Biochemist: The target is a DUF4258 domain-containing protein from a Candidatus Bathyarchaeota archaeon: MIKYSIHARDKLKLLSEFSIDESIVEKSLIEPNEVYYDSLLSSPIAVKKLNEDAGVIIAFVKEDKDIKVLTIYYTTKLNKVVDAKIRSGRWIKVG

The starting binder is a nanobody, numbered sequentially: EVQLVESGGGLVQAGGFLRLSCELRGSDSDFKVSAWFRQAPGKEREFVAGMSSGTLYAEFVKGRFTISRDNAKSTVYLQMSSLKPEDTAIYFCARSYLDLLDDSLSYYDYWGRGTQVTVSS

Predicted complex (target, then binder):
Amino acid sequence: MIKYSIHARDKLKLLSEFSIDESIVEKSLIEPNEVYYDSLLSSPIAVKKLNEDAGVIIAFVKEDKDIKVLTIYYTTKLNKVVDAKIRSGRWIKVG
Amino acid sequence: EVQLVESGGGLVQAGGFLRLSCELRGSDSDFKVSAWFRQAPGKEREFVAGMSSGTLYAEFVKGRFTISRDNAKSTVYLQMSSLKPEDTAIYFCARSYLDLLDDSLSYYDYWGRGTQVTVSS
Repeated sequence: MIKYSIHARDKLKLLSEFSIDESIVEKSLIEPNEVYYDSLLSSPIAVKKLNEDAGVIIAFVKEDKDIKVLTIYYTTKLNKVVDAKIRSGRWIKVG
Repeated sequence: EVQLVESGGGLVQAGGFLRLSCELRGSDSDFKVSAWFRQAPGKEREFVAGMSSGTLYAEFVKGRFTISRDNAKSTVYLQMSSLKPEDTAIYFCARSYLDLLDDSLSYYDYWGRGTQVTVSS
């Protein structure tokens, strides 16, 4: 089961103007393009490509049988965001 | 390499005003989000104001500060008015390639070195 933190729910409201909804978030967790670990957030990160430039980035944790979404990011510069996180040492590729 | 350079800080009397500047230096940058944070001695760095297609302000500065930009100069500004001694802090500018404004420190990957603002009573 996928649950959302209060912060993640608030982010979803704002992200609706980019057509990012729960369906996209769930697909991103089930079928991510890449998975990282964020050393600052101490959480796994799912990255989902929506097109050549844009993507969704989801910080989450596993709680028993559930997945809890901590926060959701959107960008039209996905490669630049990922590159920045890797170069800074924040992200370590997991899968 | 991306470099953010703040300026415009200084000593000012309470009730006064300052204009902080943050110049982006570097070859290529399509930053969507710019923000100002501040850090007082012994406190955590906190969000002040941010700008993308819209603006976001922290509750404590609403009405007193205005964030703006000059794209021709690759510069973001923080116009500060009605300054109080509690506004004394180092002010940092930050930028992100993410598209939606966010007040979290973790959202921003590029930071300046900061400029000191001191408000005397």

How does it sit?

Structural biologist: Every structure and outcome here is computed, not measured. The binder's CDR3 follows the target's Tyr73–Thr75 strand and reaches the neighbouring helices, while Asp30 in CDR1 pairs with the target's Lys77.

Biochemist: What would you expect from leucine in place of Tyr97, isoleucine in place of Leu98, glutamate in place of Asp99 and arginine in place of Tyr108?

Structural biologist: Weaker predicted binding, with no reliable placement. The original 97–99 stretch grips the target's strand, so disturbing it is a plausible cause.

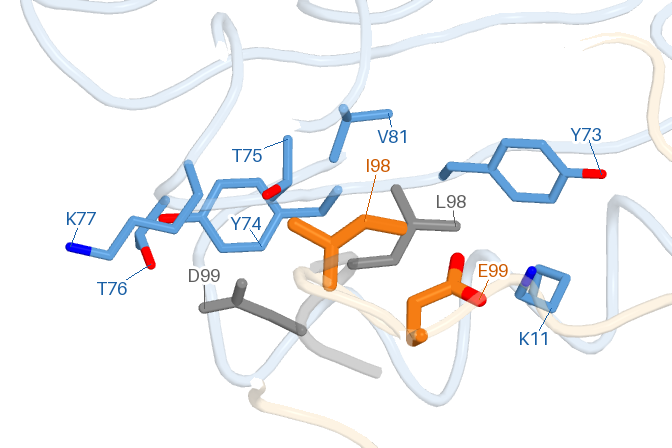
Glutamate replacing Asp99 and isoleucine replacing Leu98, overlaid on the earlier pose, with old side chains gray, new ones orange and target residues, including Tyr73–Thr76, blue. Each close-up shows one of several predicted models, with close polar atoms joined by dashes; only those that persist from model to model count as bonds in the text.

Biochemist: Is it predicted to bind better with glycine in place of both Phe31 and Ser106, and asparagine in place of Asp99?

Structural biologist: No, it is predicted to bind worse, and its position is uncertain. The swaps may disturb hydrogen bonds from Asp99 to the target's Thr76 and from Ser106 to its Lys85 and Arg90.

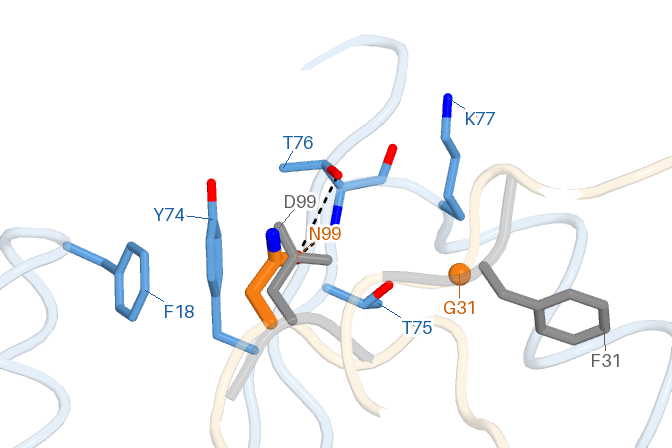
Asparagine replacing Asp99 and glycine replacing Phe31, with target Tyr74–Lys77.

Biochemist: Is the variant with aspartate in place of both Ser29 and Tyr107, glycine in place of Leu98 and methionine in place of Asp99 expected to be a poorer binder?

Structural biologist: No, it is predicted to be far better, becoming the best design so far. Asp29 and Asp107 form salt bridges with the target's Lys80 and Lys11, though Asp30 loses its own. Gly98 hydrogen-bonds through its backbone to target Tyr73, and Met99 trades hydrogen bonds for packing against target Phe18, staying on Tyr74. Matching charges and covering aromatic rings probably help, but no swap is isolated.

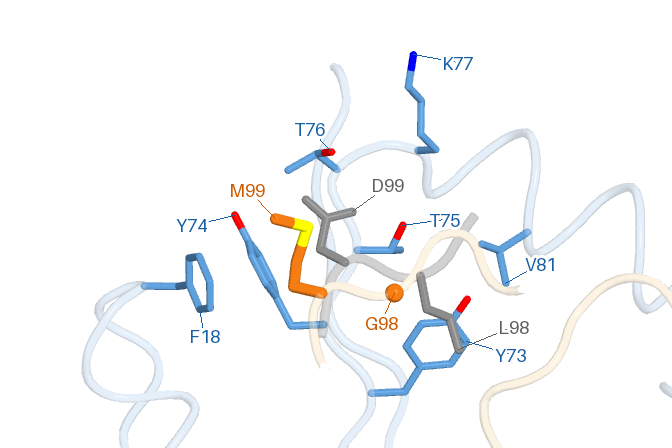
Methionine replacing Asp99 and glycine replacing Leu98, with target Phe18, Tyr73 and Tyr74.

Biochemist: From there, is modelled binding gained or reduced with serine in place of Asp29, leucine in place of Gly98, tyrosine in place of Asp107 and phenylalanine in place of Tyr108?

Structural biologist: Reduced, in the prediction. Both new salt bridges disappear, along with several hydrogen bonds to the target's Tyr73. Leu98's restored packing apparently cannot compensate.

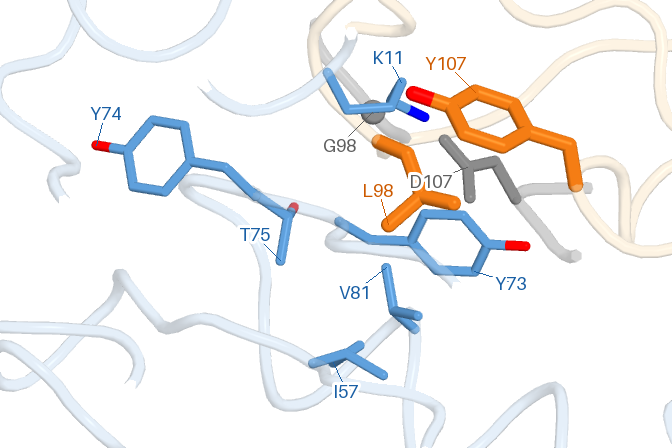
Leucine replacing Gly98 and tyrosine replacing Asp107, with target Lys11, Tyr73 and Val81.

Biochemist: What's the effect of serine in place of Asp29, phenylalanine in place of Leu100 and threonine in place of Leu105?

Structural biologist: Strongly negative for predicted binding, with no dependable pose. Leu100 rests on the target's Leu14 and Leu15, and Leu105 on its Leu40. Phenylalanine may be too bulky and threonine too polar, while serine forfeits a salt bridge.

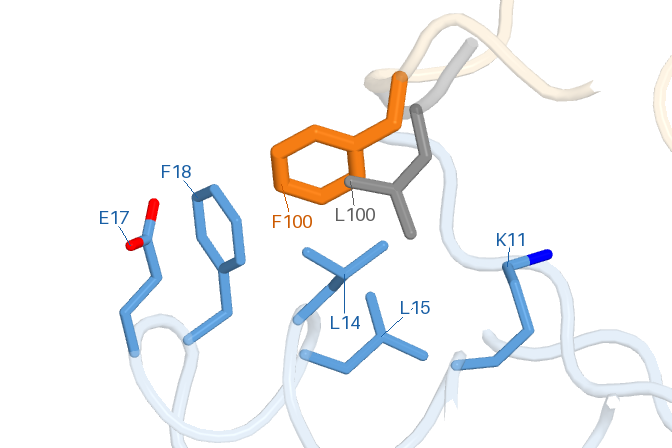
Phenylalanine replacing Leu100, with target Leu14, Leu15 and Phe18.

Biochemist: Would I regret ordering phenylalanine in place of Asp29, arginine in place of Gly54, isoleucine in place of Leu105 and tyrosine in place of Asp107?

Structural biologist: Probably; predicted binding gets far worse. The variant cannot be placed confidently, but it lacks the acidic partners of the target's Lys80 and Lys11 at 29 and 107, a likely cost.

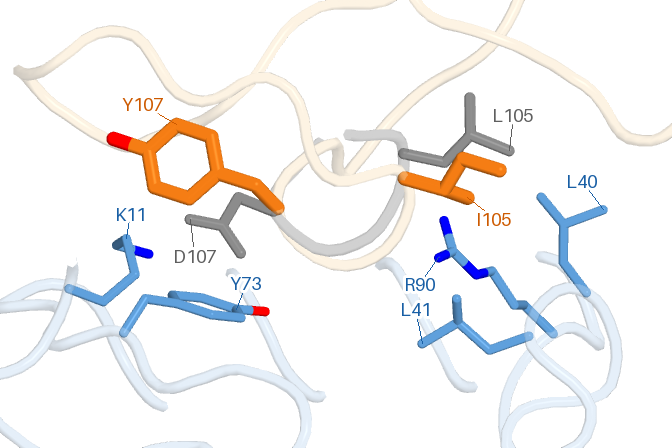
Isoleucine replacing Leu105 and tyrosine replacing Asp107, with target Lys11, Leu40 and Tyr73.

Biochemist: What would you expect valine in place of Leu100 to do to binding?

Structural biologist: Strengthen it, by the prediction, so it carries forward. Valine keeps the target's Leu14 and Leu15 and adds Lys11, while the binder's Tyr97 gains a backbone hydrogen bond to target Tyr73. A shorter hydrophobic side chain may let the loop settle closer.

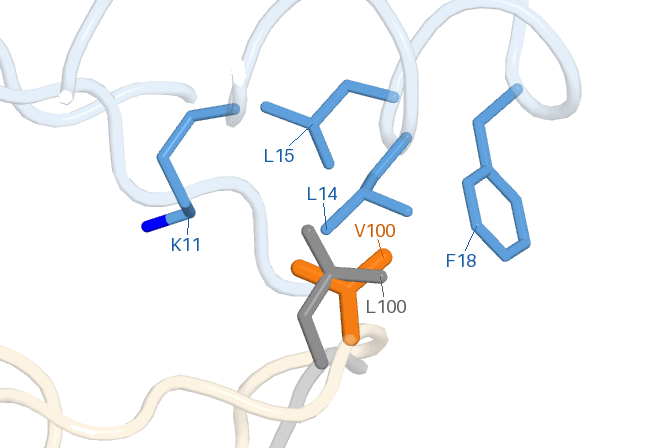
Valine replacing Leu100, with target Lys11, Leu14 and Leu15.

Biochemist: Is it expected to bind better with isoleucine in place of Val33, serine in place of Gly54 and tryptophan in place of Tyr110?

Structural biologist: Yes, modelled binding improves, making this the best design so far. Trp110 lies against the target's Ala84 as tyrosine does, and positions 33 and 54 make no lasting contact. Elsewhere, the binder's Leu105 takes over from Ser106 at target Leu41 and Arg90. These contacts don't clearly explain the gain.

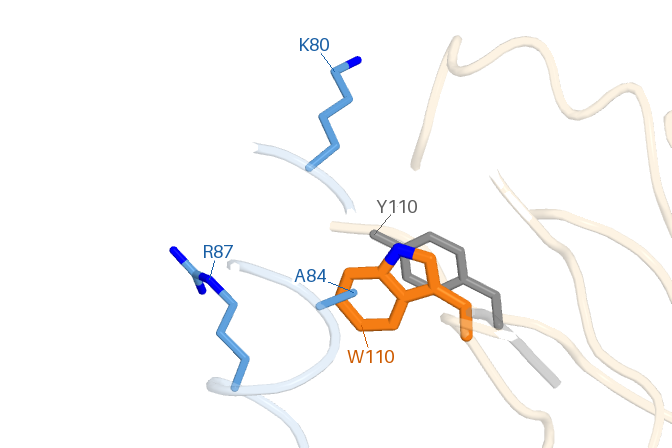
Tryptophan replacing Tyr110, with target Lys80, Ala84 and Arg87.

Biochemist: Is the variant with tyrosine in place of Asp102, aspartate in place of Leu105 and tryptophan in place of Asp107 predicted to be a poorer binder?

Structural biologist: Yes, far poorer as modelled. Both rings find packing, but two salt bridges to the target's Lys11 vanish, and Asp105 leaves the target's hydrophobic Leu40 and Leu41. Added bulk seems no substitute for matched chemistry.

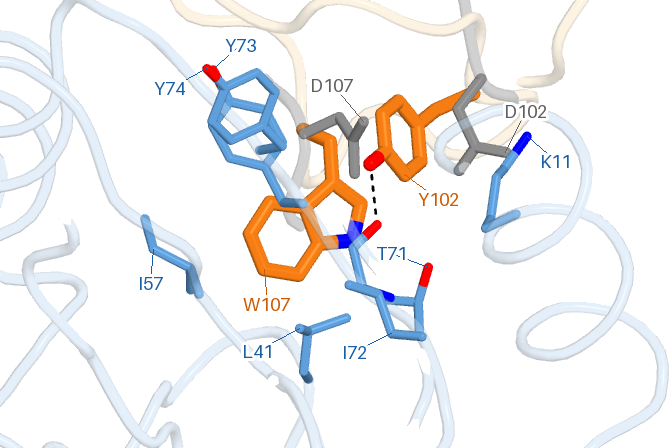
Tryptophan replacing Asp107 and tyrosine replacing Asp102, with target Lys11, Leu41 and Tyr73.

Biochemist: Is computed binding gained or reduced with lysine in place of Asp109?

Structural biologist: Predicted binding is greatly reduced, and the pose is unresolved. Asp109 hydrogen-bonds to the target's Tyr73 and pairs with its Lys85. Reversing the charge probably turns that attraction into repulsion.

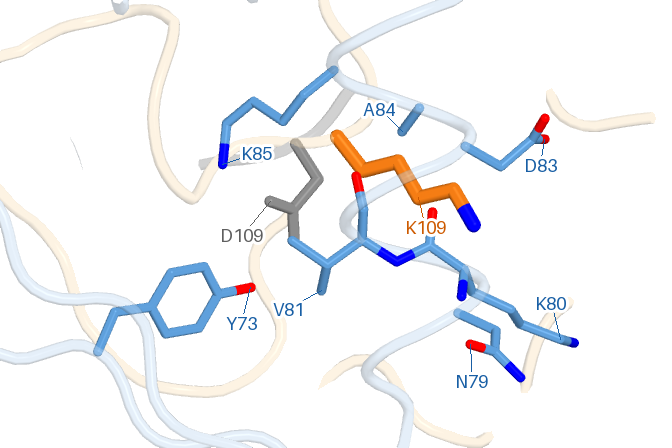
Lysine replacing Asp109, overlaid on the earlier pose, with target Tyr73, Val81 and Lys85.

Biochemist: What's the effect of glutamate in place of Asp29?

Structural biologist: About neutral for computed binding, so aspartate stays. The longer acid keeps the target's Lys80 and also reaches Lys77. Either acid seems adequate, and an extra salt bridge need not help.

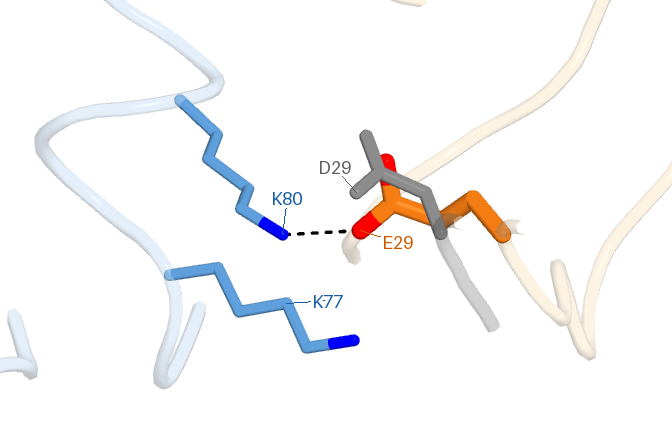
Glutamate replacing Asp29, with target Lys77 and Lys80.

Biochemist: Would I regret ordering isoleucine in place of Ser106, leucine in place of Asp107 and tyrosine in place of Asp109?

Structural biologist: Probably; binding is expected to be far worse, and no trustworthy pose emerges. Stripping charges that face the target's Lys11 and Lys85 is the likely reason.

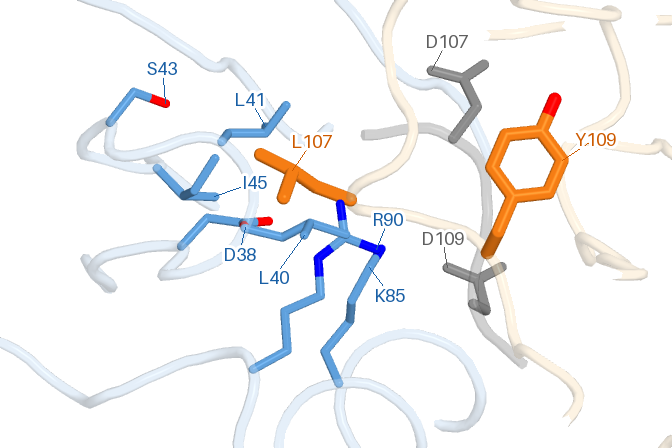
Leucine replacing Asp107 and tyrosine replacing Asp109, overlaid on the earlier pose, with target Leu41, Lys85 and Arg90.

Biochemist: What would you expect threonine in place of Asp102 to do?

Structural biologist: Weaken predicted binding greatly. Aspartate hydrogen-bonds to the target's His7 and pairs with its Lys11, whereas threonine only grazes His7. The binder's Leu105 and Ser106 also lose contacts, suggesting that this acid anchors the loop.

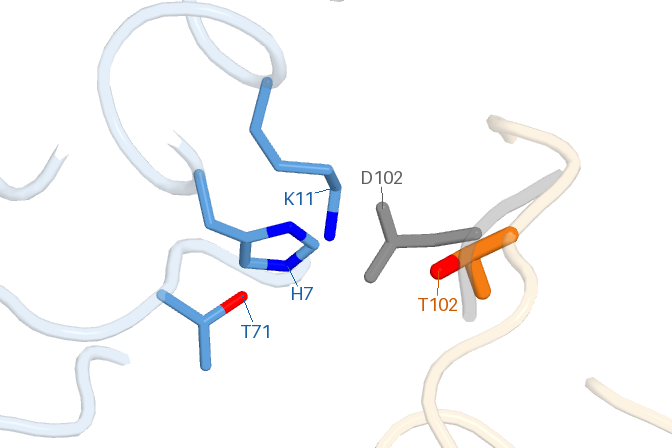
Threonine replacing Asp102, with target His7, Lys11 and Thr71.

Biochemist: Is it predicted to bind better with tyrosine in place of Asp102, threonine in place of Ser104, valine in place of Ser106 and glutamate in place of Asp109?

Structural biologist: No, the prediction is far worse. Tyr102 and Glu109 still touch the target's Lys11 and Lys85, respectively, but without salt bridges. That probably outweighs Val106's new packing against target Leu41 and Thr71.

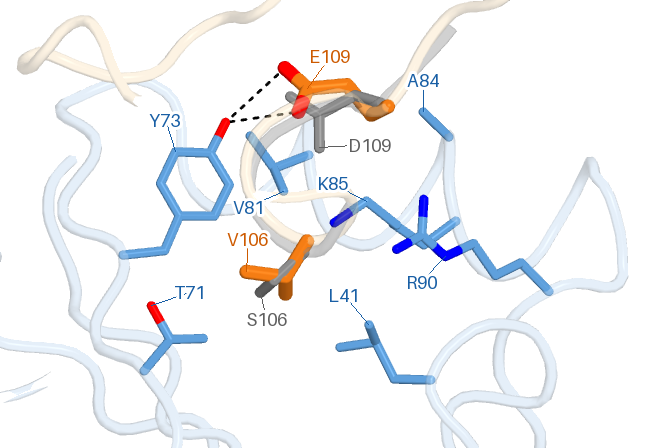
Glutamate replacing Asp109 and valine replacing Ser106, with target Leu41, Tyr73 and Lys85.

Biochemist: Is the variant with glycine in place of both Ser96 and Ser104, and serine in place of Tyr97, expected to be a poorer binder?

Structural biologist: Yes, it is predicted to be far poorer, with its placement unclear. It loses the hydroxyl bonded to the target's Tyr73 and the ring lying against its Lys77, Lys80 and Val81. The glycines may also loosen the loop.

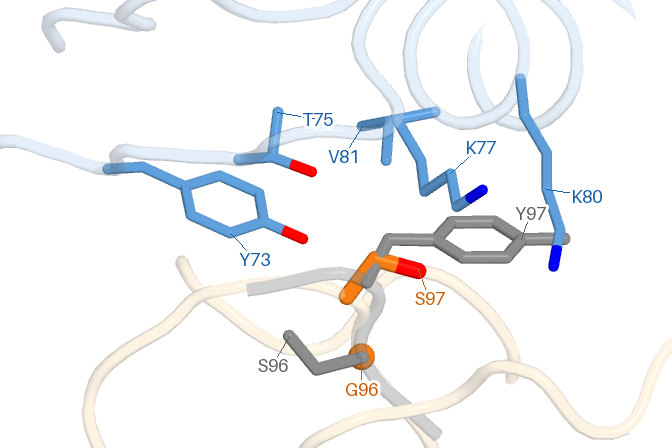
Serine replacing Tyr97 and glycine replacing Ser96, with target Tyr73, Lys77 and Val81.

Biochemist: Is predicted binding gained or reduced with serine in place of Gly98, asparagine in place of Met99 and tyrosine in place of Asp107?

Structural biologist: Sharply reduced, as computed. Ser98 and Asn99 keep their backbone bonds to the strand, but Tyr107 cannot form the salt bridge with the target's Lys11. That loss may contribute, as may putting polar asparagine against target Phe18.

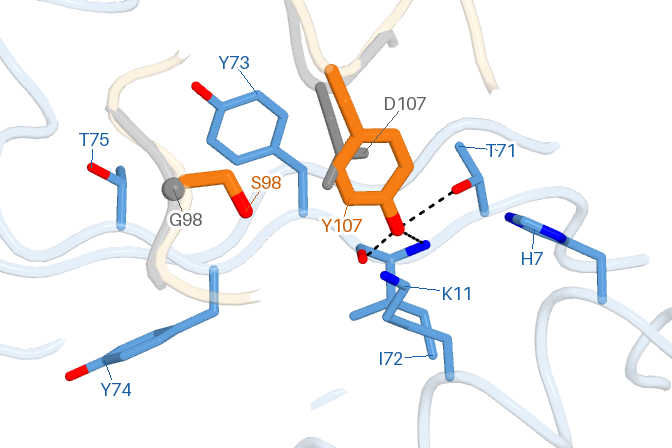
Tyrosine replacing Asp107 and serine replacing Gly98, with target Lys11, Ile72 and Tyr73.

Biochemist: Which design comes out best overall?

Structural biologist: The one carrying Asp29, Ile33, Ser54, Gly98, Met99, Val100, Asp107 and Trp110. It has a confidently modelled interface and is predicted to bind far better than the start: EVQLVESGGGLVQAGGFLRLSCELRGSDDDFKISAWFRQAPGKEREFVAGMSSSTLYAEFVKGRFTISRDNAKSTVYLQMSSLKPEDTAIYFCARSYGMVLDDSLSDYDWWGRGTQVTVSS

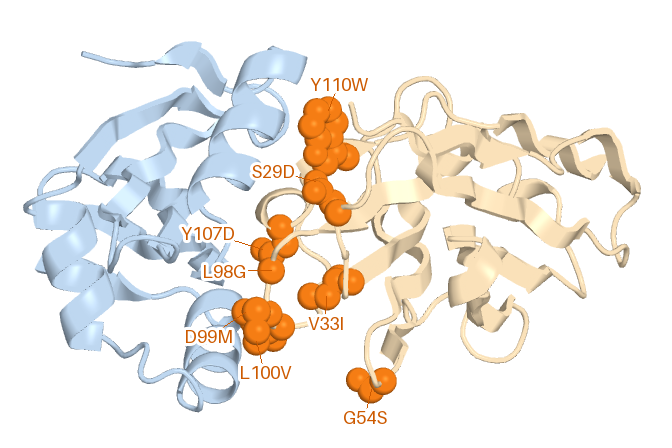
The whole final complex, target pale blue and binder pale orange, with side chains that differ from the start as orange spheres.

Biochemist: So what does this target want from a binder?

Structural biologist: The predictions favor acids facing its lysines: binder Asp102 and Asp107 at Lys11, Asp109 at Lys85, and either acid at position 29 for Lys80. Single swaps make the case clearest at 102 and 109.

They also favor compact, hydrophobic Val100 against the target's Leu14 and Leu15. Combined swaps suggest keeping the binder's Ser96, Tyr97 and Gly98 hydrogen-bonded to target Tyr73, Met99 against target Phe18, and Leu105 against target Leu40 and Leu41. The predictions argue against a positive charge at 109, polar residues on those hydrophobic patches, and trading salt bridges for aromatic bulk.